The target is a carboxypeptidase regulatory-like domain-containing protein from Phaeodactylibacter sp.

Target sequence: MKKIILFLIVFLATWAATGQQASLSGTILRPDGTALVGITVKLLDAQGQLVGATGVGGGGSYQFANLPAGQEYTVVPELQGQPLLDVSTLDMVLGARHILGLQLLDSPLKVLAADANLSNSLTTFDLVLIRQLILGMAGEFPVDWRFVRTTTQFQNPENPWMGVTGDSPSVLLEGDVSGFNFFALKIGDLSW

Starting minibinder sequence: NDEENKKLAEMIIDTAVDIYKKEGDEELAKKIFKRMVKESKEYINDPEEAKKEFERRLEEAKAQ

Here is the predicted structure of the unmutated complex.
Amino acid sequence: MKKIILFLIVFLATWAATGQQASLSGTILRPDGTALVGITVKLLDAQGQLVGATGVGGGGSYQFANLPAGQEYTVVPELQGQPLLDVSTLDMVLGARHILGLQLLDSPLKVLAADANLSNSLTTFDLVLIRQLILGMAGEFPVDWRFVRTTTQFQNPENPWMGVTGDSPSVLLEGDVSGFNFFALKIGDLSW
Amino acid sequence: NDEENKKLAEMIIDTAVDIYKKEGDEELAKKIFKRMVKESKEYINDPEEAKKEFERRLEEAKAQ
């Protein structure tokens, strides 16, 4: 009697774990903690197929509910517009000082924001591209906004493309996941 | 090609002059211009002419 009941409980628990649904949620905020309007958060399955999309609420939060558990999902935040927000010739000066070693940017996130063509390097060409952004030359830049997992750890803050861990936008959803958070970086804004 | 190289040289000069205009830092503008030319050497037709034009533009900006 007790052995049969224990076997059934173990079997039901295993079956429930493979058939359960779960939620995936987090926030998307600028590094200073401010929220943005107009972010769309896309959700991809393990095959790269779009399986959901949602907006971002007040305070920068997003949620996907009732997802099949036991699958990998990739979270893809997107924002179109505001290409000039907080970008000016001050940012070109700050970038120039960093490149010359005169005064380094104080965050690896600023170094990533300065990489205007997503080349995984920061060179003087990025200053030219930032100037083009200021002039409103859309279509010359891959994106206006870059999104970085808040769990990202930089082993080399001056070269944030090397030795990076915790940066994956993907998660194996075995149960509810909260706090799957991103920083939103305005490309060309180095003065925050 | 030569036309693209001329455009790049103009963009480099414009960028360095705009860096000067933001804070009036002549030494920063000269240093970043020199670095831009060095990093773009294969794509600049005439680095000496670019330097002369930058210096001319820098003096114009200083006189304002």

All structures and binding changes described here come from a prediction model's assessment of each variant, not from measurement.

Trial 1 makes L8F+R35K. In the binder's first helix, Leu8 only grazes target Phe125; in its second, Arg35 hydrogen-bonds to the backbone of target Ile99 and lies against Leu100 and Thr124. Predicted binding is improved, and both changes are kept. Phe8 packs on Phe125, while Lys35 rests on Ile99, Leu100 and Thr124 without the hydrogen bond. The new aromatic pairing plausibly helps, though the two changes are not tested separately.

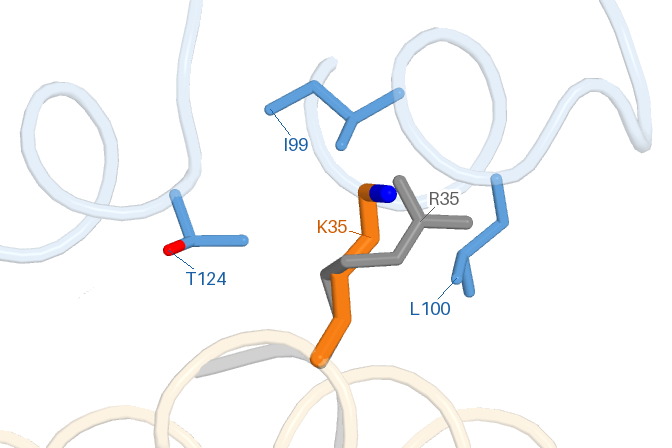
R35K with target Ile99, Leu100 and Thr124; in all close-ups the old side chain is gray, the new one orange and the target's residues blue. In every panel, a dashed line is a polar contact in that particular model; the discussion ignores those that don't recur across predictions.

Trial 2 tries D14W+E23Y in the first helix, where Asp14 forms a salt bridge with target Arg131 and Glu23 one with target Arg97. Computed binding goes down sharply. The model cannot place this binder reliably, so its contacts are unknown. Replacing acids with bulky aromatics probably sacrifices charge pairing at both arginines.

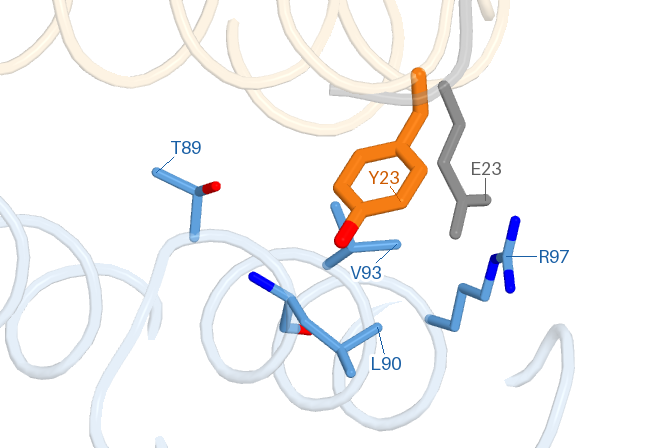
E23Y with target Thr89, Leu90, Val93 and Arg97.

Trial 3 combines F8L+M36Q+S40N. The binder's Phe8 touches target Phe125, Met36 in the second helix touches target Thr124 and Leu127, and Ser40 has no steady partner. The set is predicted to destabilize the complex greatly. Leu8 still reaches Phe125, Gln36 keeps only Thr124, and Asn40 brushes Thr124 and Phe125. Contacts also shift along the first helix, with Ile19 moving from target Met92 to Val93. The lost ring or that rearrangement may be responsible.

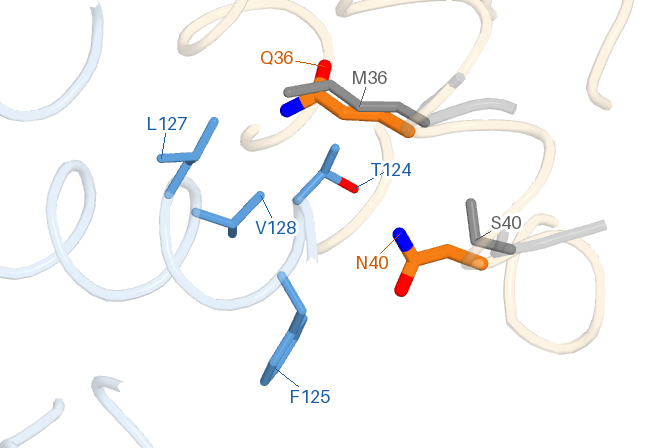
M36Q+S40N with target Thr124, Phe125, Leu127 and Val128.

Trial 4 introduces K31Y+I32T in the second helix. Lys31 lies on target Leu100, and Ile32 sits among target Ala96, Leu100, Thr124 and Leu127. Predicted binding is much reduced, and no dependable bound structure emerges. A smaller, polar threonine likely suits this mostly hydrophobic patch poorly, although the tyrosine may contribute.

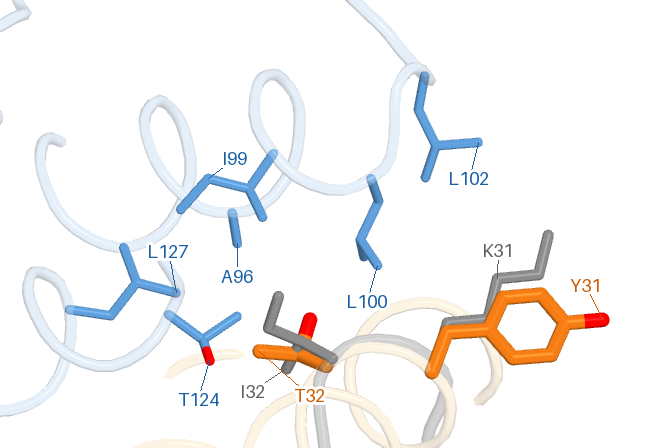
K31Y+I32T with target Ala96, Ile99, Leu100, Leu102, Thr124 and Leu127.

Trial 5, F8L+M11L, alters first-helix residues that touch target Phe125 and Val128, respectively. The pair is predicted to be harmful. Leu8 leaves Phe125 and only skims Val128, while Leu11 spreads across Val128, Arg131 and Gln132. The binder's Thr15 loses target Leu127 and Val128, suggesting that the helix sits less snugly on the nonpolar surface.

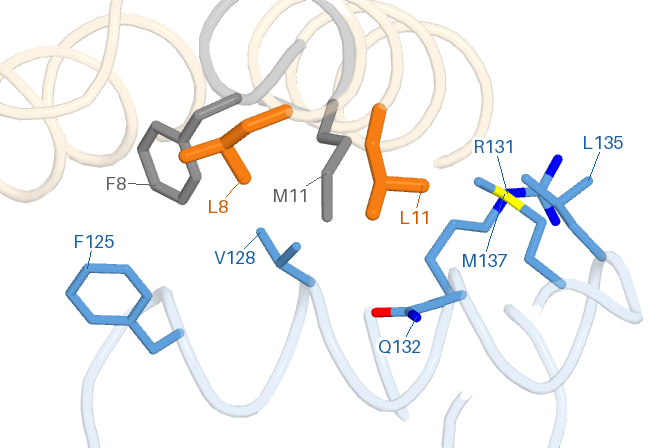
F8L+M11L with target Phe125, Val128, Arg131, Gln132, Leu135 and Met137.

Trial 6 makes D14I+I32L, replacing the acid paired with target Arg131 and the isoleucine lodged among target Ala96, Leu100, Thr124 and Leu127. Computed binding goes down. Ile14 has only glancing contact with Arg131 and Leu135, and Leu32 retains just Ala96 and Leu127. The salt bridge from the binder's Asp25 to target Arg97 also disappears. Both lost charge pairing and leucine's different branching could matter.

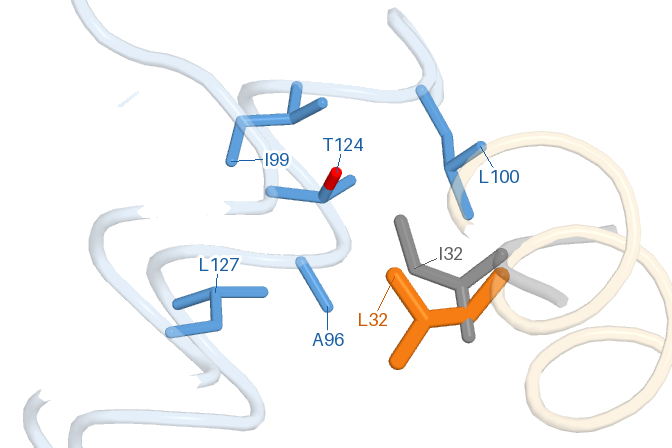
I32L with target Ala96, Ile99, Leu100, Thr124 and Leu127.

Trial 7 tests K22H+E23N+E39Q. At the end of the first helix, Lys22 lies across target Thr89, Leu90 and Val93, and Glu23 pairs with target Arg97. In the second, Glu39 hydrogen-bonds to the backbone and side chain of target Thr124. Predicted binding is reduced. His22 adds a hydrogen bond to Thr89 and Gln39 preserves those to Thr124, but Asn23 scarcely reaches Arg97, and the binder's Asp25 loses its bridge too. Leaving that arginine without acidic partners is the likeliest cost.

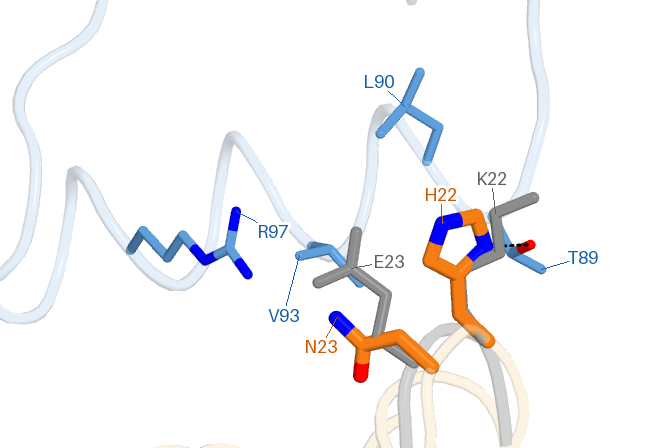
K22H+E23N with target Thr89, Leu90, Val93 and Arg97.

Trial 8 brings K22E+K34A. Lys22 rests on target Thr89, Leu90 and Val93, whereas Lys34, in the second helix, makes no lasting target contact. These changes are predicted to stabilize the complex and join the best design so far. Glu22 keeps the packing and hydrogen-bonds to Thr89; Ala34 stays clear of the target. His22 made such a bond too, so a possible advantage here is gaining it with the Arg97 bridges intact. Alanine may also favor the helix.

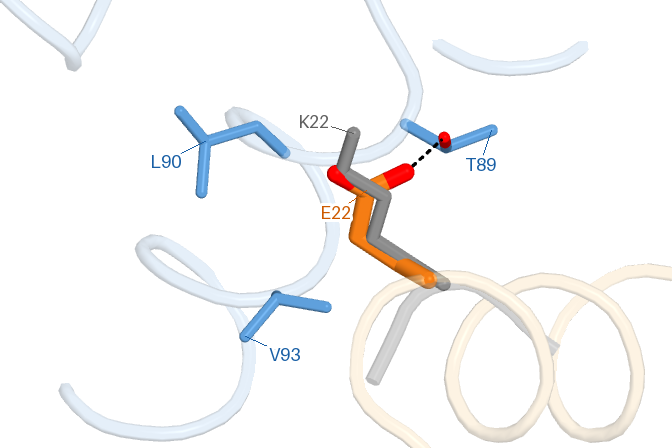
K22E with target Thr89, Leu90 and Val93.

Trial 9 tries S40L+P47I, in the binder's second and third helices, where neither residue steadily touches the target. The combination is predicted to be harmful. Leu40 reaches target Phe125 and Ile47 touches nothing on the target, while the binder's Ile32 loses target Thr124. The added bulk may nudge the second helix, or removing proline may disturb the start of the third.

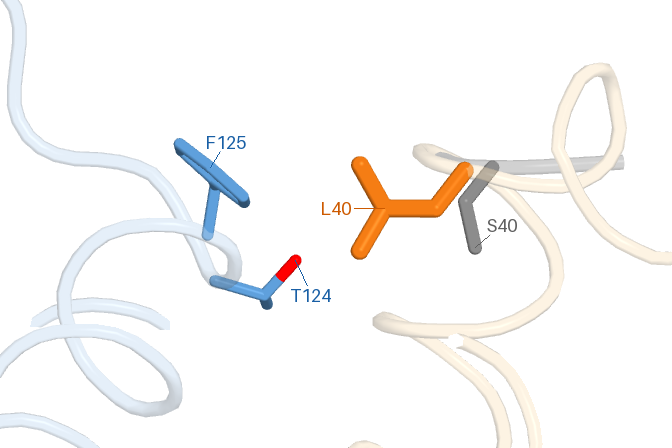
S40L with target Thr124 and Phe125.

Trial 10 makes D25W+K31M. Asp25, in the loop between the first two helices, bridges to target Arg97, and Lys31 lies on target Leu100. Computed binding goes down. Met31 maintains the Leu100 contact, but Trp25 merely brushes Arg97 and Leu102, and the binder's Leu28 loses target Ala96. A large ring seems a poor substitute for the loop's charge pair.

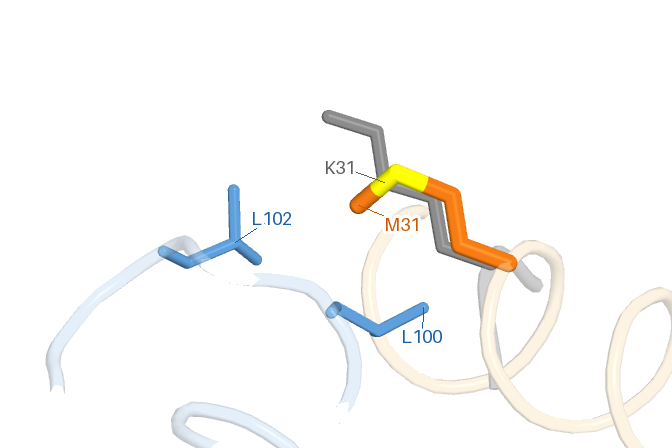
K31M with target Leu100 and Leu102.

Trial 11 combines M11Q+M36Q+K52R. Met11 touches target Val128, Met36 touches target Thr124 and Leu127, and Lys52, in the third helix, has no steady target contact. The set is predicted to be helpful and is carried forward. Gln11 stays on Val128, Gln36 keeps only Thr124, and Arg52 remains off the interface, so the contacts do not explain the gain. Since M36Q also appears in trial 3, the loss there likely depends on the accompanying changes.

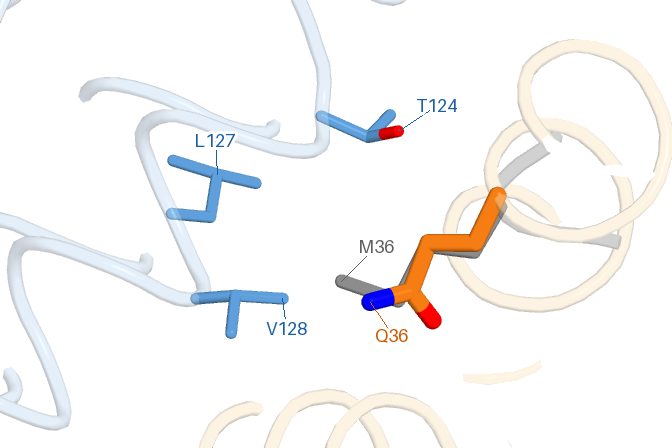
M36Q with target Thr124, Leu127 and Val128.

Trial 12 introduces T15M+I19V+I32L. In the first helix, Thr15 packs against target Leu127 and Val128, and Ile19 against target Met92; Ile32 meets target Ala96, Leu100, Thr124 and Leu127. Predicted binding is greatly reduced. Met15 extends to Met92 and Arg131, and Val19 keeps Met92, but Leu32 holds only Ala96. As in trial 6, leucine covers less of the patch than isoleucine, and the longer methionine may additionally wedge the surfaces apart.

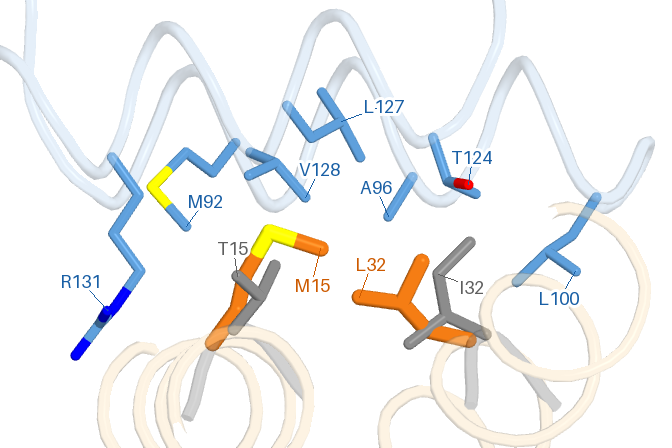
T15M+I32L with target Met92, Ala96, Leu100, Thr124, Leu127, Val128 and Arg131.

Trial 13 tests E22V+L28I+K31L. Glu22 hydrogen-bonds to target Thr89 and packs on Leu90 and Val93. In the second helix, Leu28 lies on target Ala96 and Arg97, and Lys31 on target Leu100. Computed binding falls steeply. Val22 gives up the hydrogen bond and Leu90, Ile28 shifts to Leu102, and Leu31 stays on Leu100. The binder's Ile19, Asp25 and Ile32 also lose contacts, suggesting that the new branched side chains unsettle the wider fit.

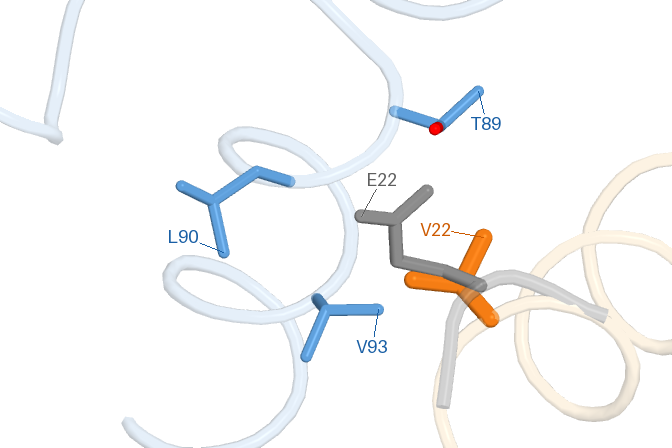
E22V with target Thr89, Leu90 and Val93.

Trial 14 makes F8L+D25G, removing the ring against target Phe125 and the loop acid paired with target Arg97. This is predicted to destabilize the complex severely. Leu8 still touches Phe125, but Gly25 has no steady contact, and the binder's Leu28 again loses target Ala96. The missing salt bridge, a looser loop and a smaller surface against Phe125 may all contribute.

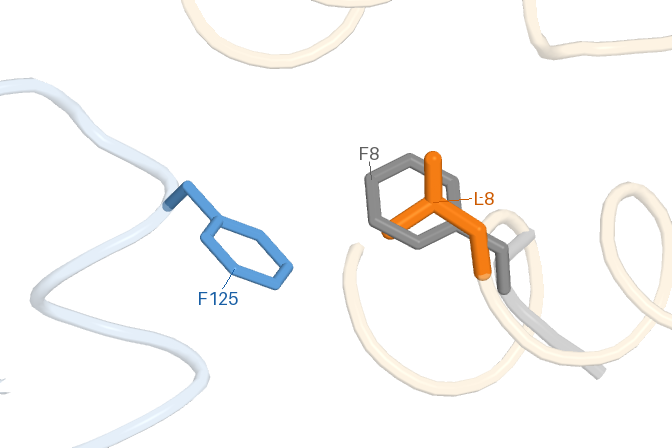
F8L with target Phe125.

Trial 15, E22M+E23W+D25Y, replaces the acid hydrogen-bonded to target Thr89 and both acids paired with target Arg97. Predicted binding drops far below that of the best design so far. Met22 touches only Thr89, Trp23 hydrogen-bonds to Thr89 and covers Leu90 and Val93, and Tyr25 lies on Val93. None engages Arg97, and the binder's Ile19 loses target Met92. The aromatic packing apparently cannot make up for these losses.

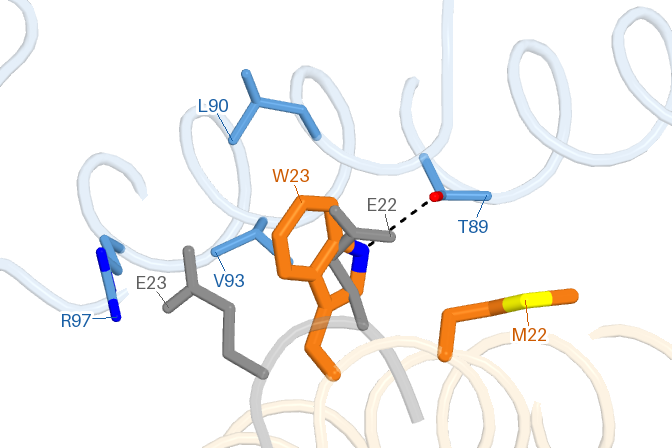
E22M+E23W with target Thr89, Leu90, Val93 and Arg97.

The best design overall comes from trial 11 and carries L8F+M11Q+K22E+K34A+R35K+M36Q+K52R. Its modelled interface is confident, and its predicted binding is greatly improved over the start.

Final sequence: NDEENKKFAEQIIDTAVDIYKEEGDEELAKKIFAKQVKESKEYINDPEEAKREFERRLEEAKAQ

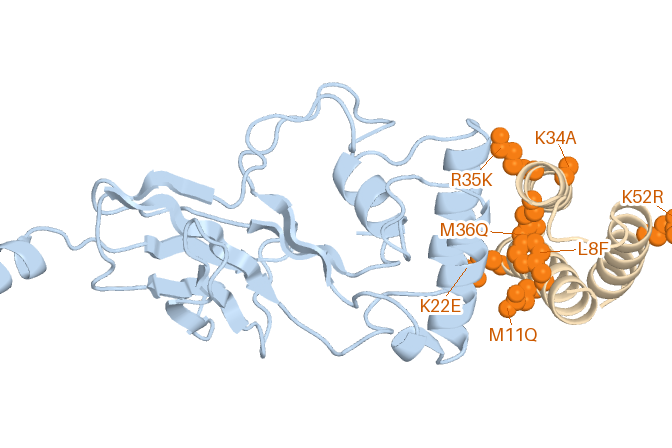
The final complex, with the target pale blue, the binder pale orange and the side chains that differ from the start as orange spheres.

The predictions favor a binder with closely fitted nonpolar contacts flanked by acids, though each preference is inferred from changes made in groups. The packing comes from the binder's Ile32 on the target patch around Ala96, Leu100 and Leu127, Leu28 on Ala96, Ile19 on Met92, compact Thr15 on Leu127 and Val128, and aromatic Phe8 on Phe125. Target Arg97 is best served by acids at binder positions 23 and 25, and target Arg131 by acids at 14 and 18. The binder's Glu22 and Glu39 supply hydrogen bonds to target Thr89 and Thr124, while positions 11 and 36 accept glutamine and 35 accepts lysine.

The predictions disfavor trading the arginine-pairing acids for neutral or bulky residues, returning position 8 to leucine, and replacing Ile32 with leucine or threonine. Extra hydrophobic contact is not enough when it comes at the cost of the existing packing or charge pairs.